# Side-chain swaps in a minibinder against CsoR

The target was the copper-sensing transcriptional repressor CsoR: MSATNPESTESPACENHTHGYGENKAKYLARMRRIEGQARGIHRMIDEDQYCIDILTQVSAVRSALENVALALLEDHIDHCVADAVEEGGEMAEEKLTEAMDAIRRMVKS

The starting minibinder was: MSKKKYSKKDKFKALKYAVKFLRDLKKKNGGGSVSEDELLDAAIEAAKDLPDPELFELLKELIDELFKQ

All structures and binding outcomes here were computed, and none was measured.

1. Mutant K8Q had higher predicted affinity than the starting design. In binder helix 1, the lysine had rested against target A93, E94 and L97. Glutamine still touched A93 and L97, and formed hydrogen bonds with target E94 and the backbone of G90. Its amide probably suited these polar groups better. The mutant became the working design.

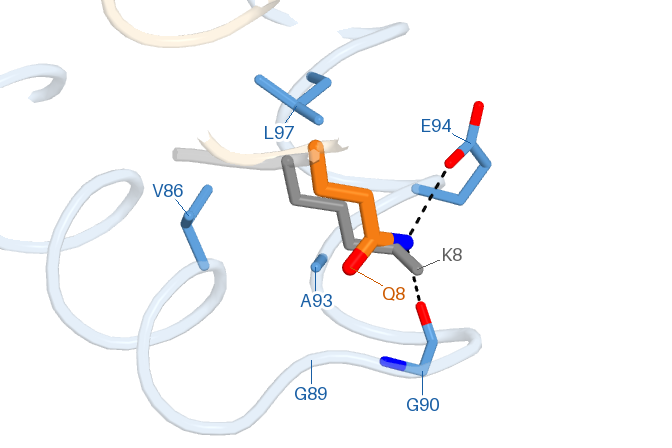
K8Q near target G90, A93, E94 and L97, with the old side chain gray, the new one orange and target residues blue. These views use one predicted model apiece and draw its polar contacts as dashes; the text counts only contacts that most of the models share.

2. According to the model, K9E+F12Q+L22Q+F67L likely diminished binding greatly. Binder K9 and F12 had covered target V86, with F12 also reaching I78, V82 and A83. Binder L22 had met target L71, M107 and V108, sharing the last with F67 of helix 3. The mutant could not be placed reliably, so its contacts were unknown. Putting polar glutamines against two hydrophobic patches was a plausible cause, and the swaps were dropped.

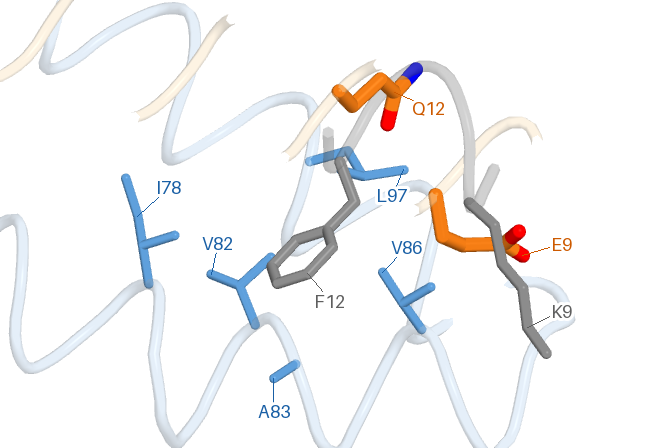
F12Q and K9E, overlaid on the earlier design's pose, near target I78, V82, A83 and V86.

3. K11R+F12L+G31Y+S33P was expected to raise affinity. In helix 1, R11 kept the salt bridge to target E94, while L12 held target V82, A83 and V86 but let go of I78. In the binder's loop, G31 had only grazed target E67, whereas tyrosine lay across S64, E67 and N68. Proline at 33 traded contact with target K109 for a light touch on V108 and S110, and binder K16 lost its salt bridge to target D79. The tyrosine's added surface may have helped, although no swap was tested alone. All four entered the working design.

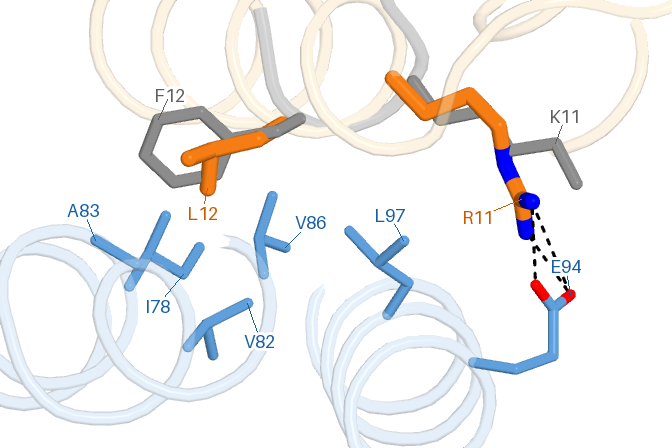
F12L and K11R near target V82, A83, V86, E94 and L97.

4. Mutant L39Q had far lower predicted affinity than the working design. This helix 2 leucine had only brushed target V108, and glutamine made no lasting contact. However, binder V34 lost its backbone hydrogen bond to target V108, and binder L22 lost target M107. The leucine probably supported the fold that positioned those residues, and it was retained.

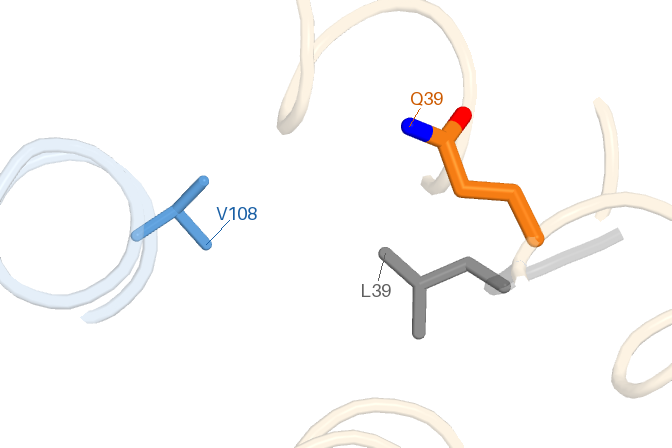
L39Q near target V108.

5. By the model's estimate, L62I likely had little effect on binding. Either side chain, in helix 3, lay against target M101, suggesting that this contact tolerated a change in branching. Binder L15 shifted from target M101 to I104, and binder E65 gained a salt bridge to target R105, without net benefit. The swap was not kept.

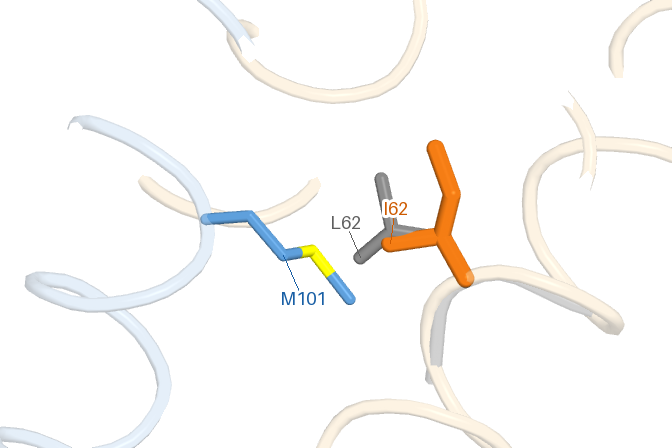
L62I beside target M101.

6. K16Y+L39A+L62F+E65F was expected to lower affinity sharply. Binder Y16 stayed against target D79, while F62 and F65 kept target M101 and added I104 and R105, respectively. Yet A39 had no stable target contact, binder L22 again lost target M107, and binder L66 lost target M101. Given mutant 4, removing L39 was a reasonable suspect, though the aromatic swaps could have contributed. None was carried forward.

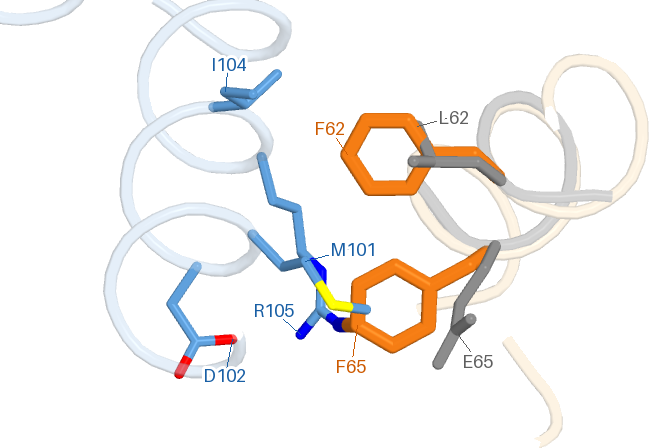
E65F and L62F near target M101, I104 and R105.

7. Mutant P53K was similar to the working design in predicted affinity. Neither proline nor lysine at this helix 3 position made sustained contact with the target, which probably explained why so large a chemical change mattered so little. Proline stayed.

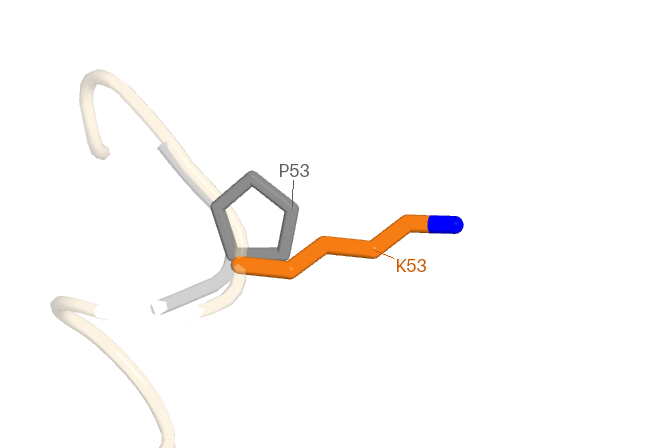
P53K, with no target residue close enough to be drawn.

8. The model suggested that L15R+V19L+K20E+E65G left binding about the same. Binder R15 preserved the leucine's contacts with target L97 and M101, reached I104 and hydrogen-bonded to the L97 backbone. Binder L19 kept target L74 and E75 but lost I78 and I104. Position 20 remained off the interface, and G65 exchanged contact with target M101 for a backbone hydrogen bond to R105. Gains and losses may have cancelled, and the working design was unchanged.

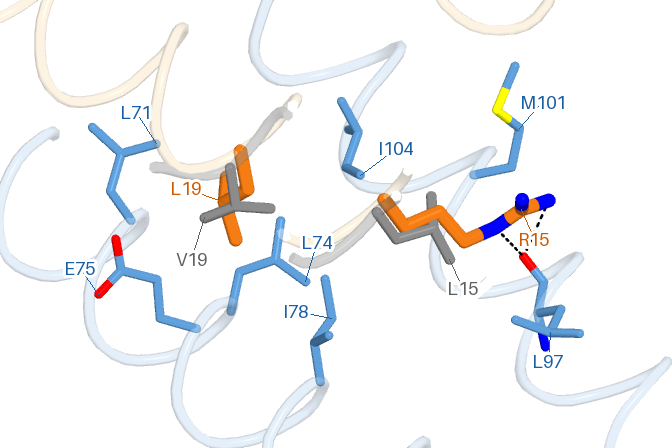
L15R and V19L near target L74, E75, I78, L97, M101 and I104.

9. L22A+P33H+L62I+F67I was expected to lower affinity. Where binder L22 had nestled among target L71, M107 and V108, alanine only skimmed I104 and V108. Binder I67 lost the phenylalanine's hold on target V108, H33 made no persistent contact, and I62 stayed on target M101. Since L62I alone had been neutral, thinner hydrophobic coverage around target V108 seemed the likelier cause. The set was discarded.

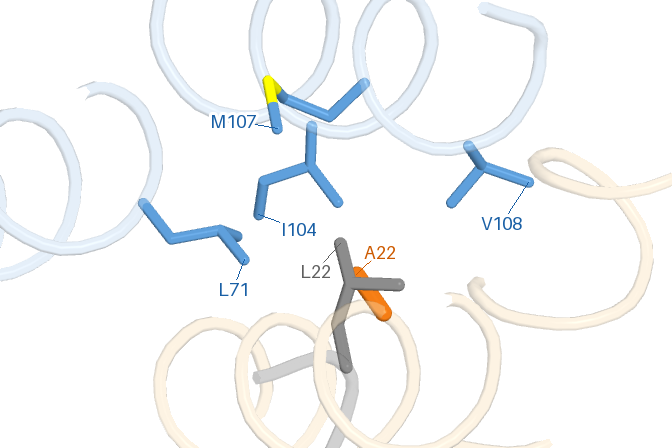
L22A near target L71, I104, M107 and V108.

10. For mutant K27E, predicted affinity was about that of the working design. The swap reversed a charge in helix 1, but neither side chain engaged the target consistently, so there was apparently no pairing to gain or lose. It was not adopted.

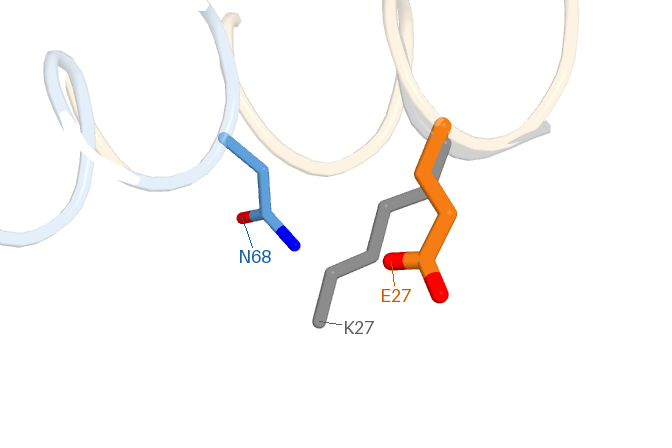
K27E near target N68.

11. Judging from the model, V34I likely made little difference to binding. This loop residue hydrogen-bonded to target V108 backbone to backbone, which isoleucine did as well. Binder Q69 gained a backbone hydrogen bond to target K109, while binder Y31 lost target S64. Valine remained.

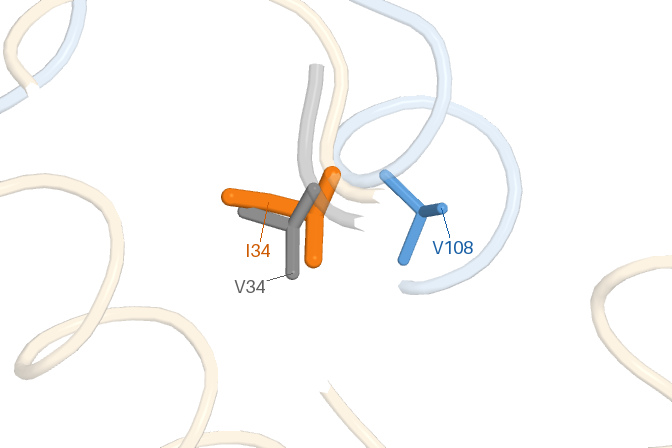
V34I beside target V108.

12. R11Y was expected to leave affinity essentially intact. Tyrosine kept the arginine's contact with target L97 but gave up the salt bridge to E94, and binder Q8 also lost its hydrogen bond to that glutamate. These polar links therefore appeared dispensable, at least with a ring covering target L97. The working design kept arginine.

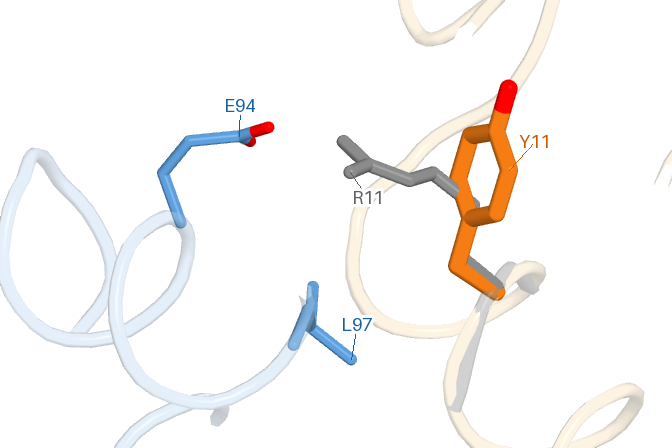
R11Y near target E94 and L97.

13. Mutant L22T+R23W+P33I+L39G had much lower predicted affinity. Binder T22 retained only target V108 among the leucine's partners. W23 lay on target E67, N68 and L71 without the arginine's polar bonds, while I33 and G39 made no dependable contact. Binder K26 also lost target L71 and its salt bridge to E67. Removing both leucines fitted the earlier losses, but the blame could not be apportioned. All four swaps were rejected.

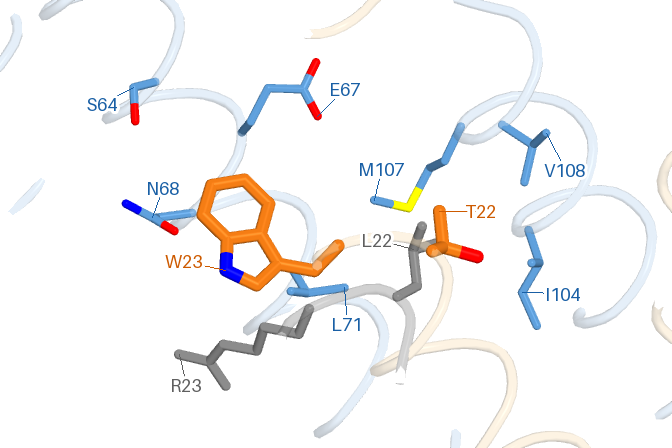
R23W and L22T near target E67, N68, L71, M107 and V108.

14. In the model, K26L likely diminished binding severely. This helix 1 lysine had lain along target E67 and L71, forming a salt bridge to E67 and a hydrogen bond to the M107 backbone. Leucine could form neither and scarcely reached L71 and M107, both of which binder L22 also lost. The lysine's length and charged tip seemed to tie two target segments to the binder, and it was kept.

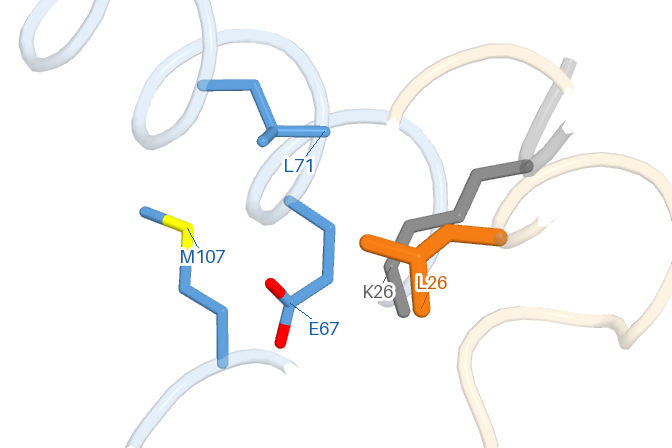
K26L near target E67, L71 and M107.

15. R23E was expected to leave affinity roughly unchanged. In helix 1, arginine had hydrogen-bonded to target N68 and paired with E75, but sat near the target's positive R31. Glutamate kept contact with target L71 and faced a like charge at E75 instead, while binder K16 regained its salt bridge to target D79. The mixed charges nearby may have favored neither sign. The swap was left out.

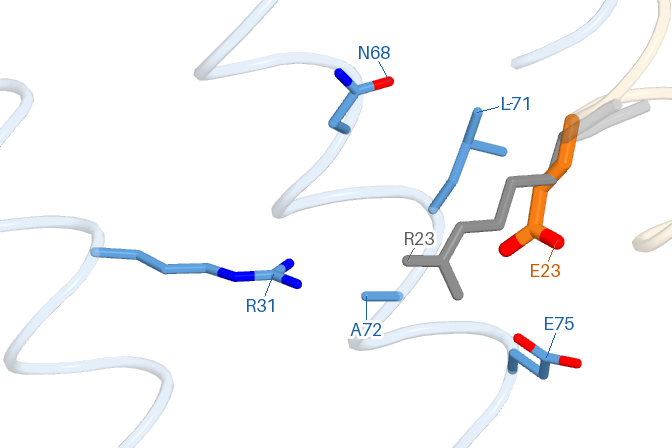
R23E near target R31, N68, L71 and E75.

16. Mutant R11Q+K20S+K26T+L62W fell far below the working design in predicted affinity. Binder Q11 lost the salt bridge to target E94, S20 stayed clear of the target, and W62 remained on target M101. Binder T26 touched target N68 in place of E67, L71 and M107, and binder V34 lost its backbone bond to target V108. Mutant 14 made the loss of K26 the leading explanation. None of the swaps was kept.

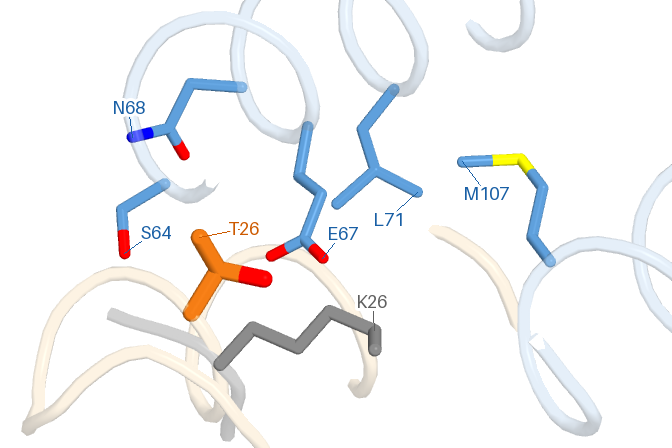
K26T near target E67, N68, L71 and M107.

The best design was mutant 3, carrying K8Q+K11R+F12L+G31Y+S33P, and it was predicted to bind far better than the start: MSKKKYSQKDRLKALKYAVKFLRDLKKKNGYGPVSEDELLDAAIEAAKDLPDPELFELLKELIDELFKQ

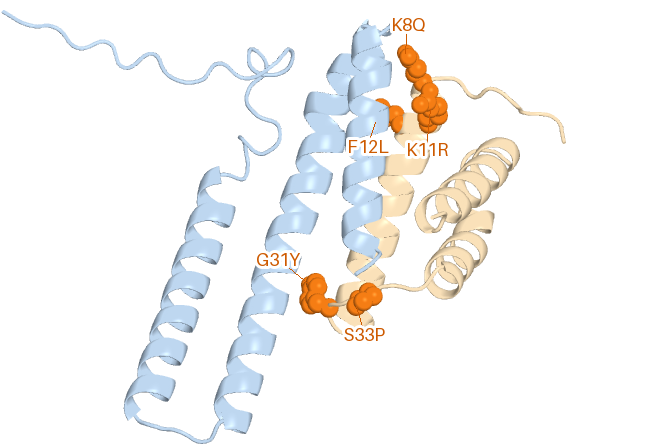
The final complex, with the target pale blue, the binder pale orange and side chains that differ from the start as orange spheres.

Against CsoR, the predictions favored a hydrophobic face on binder helix 1: L12 on target V82, A83 and V86, L15 on target L97 and M101, V19 on target L74, I78 and I104, and L22 on target L71, M107 and V108. Binder L62, L66 and F67 extended that coverage from target M101 to V108. Positions 15 and 19 tolerated arginine and leucine within one combined mutant.

Single swaps gave the clearest preferences: a hydrogen-bonding glutamine at binder position 8, a lysine at 26 linking target E67 and M107, and a leucine at 39 that probably braced the fold. Tyrosine at 31 was favored only as part of a group, while binder positions 11, 23, 27, 34, 53 and 62 each accepted a swap without gain. The predictions argued against replacing binder K26 or L39 and, from combined swaps only, against small or polar residues at position 22.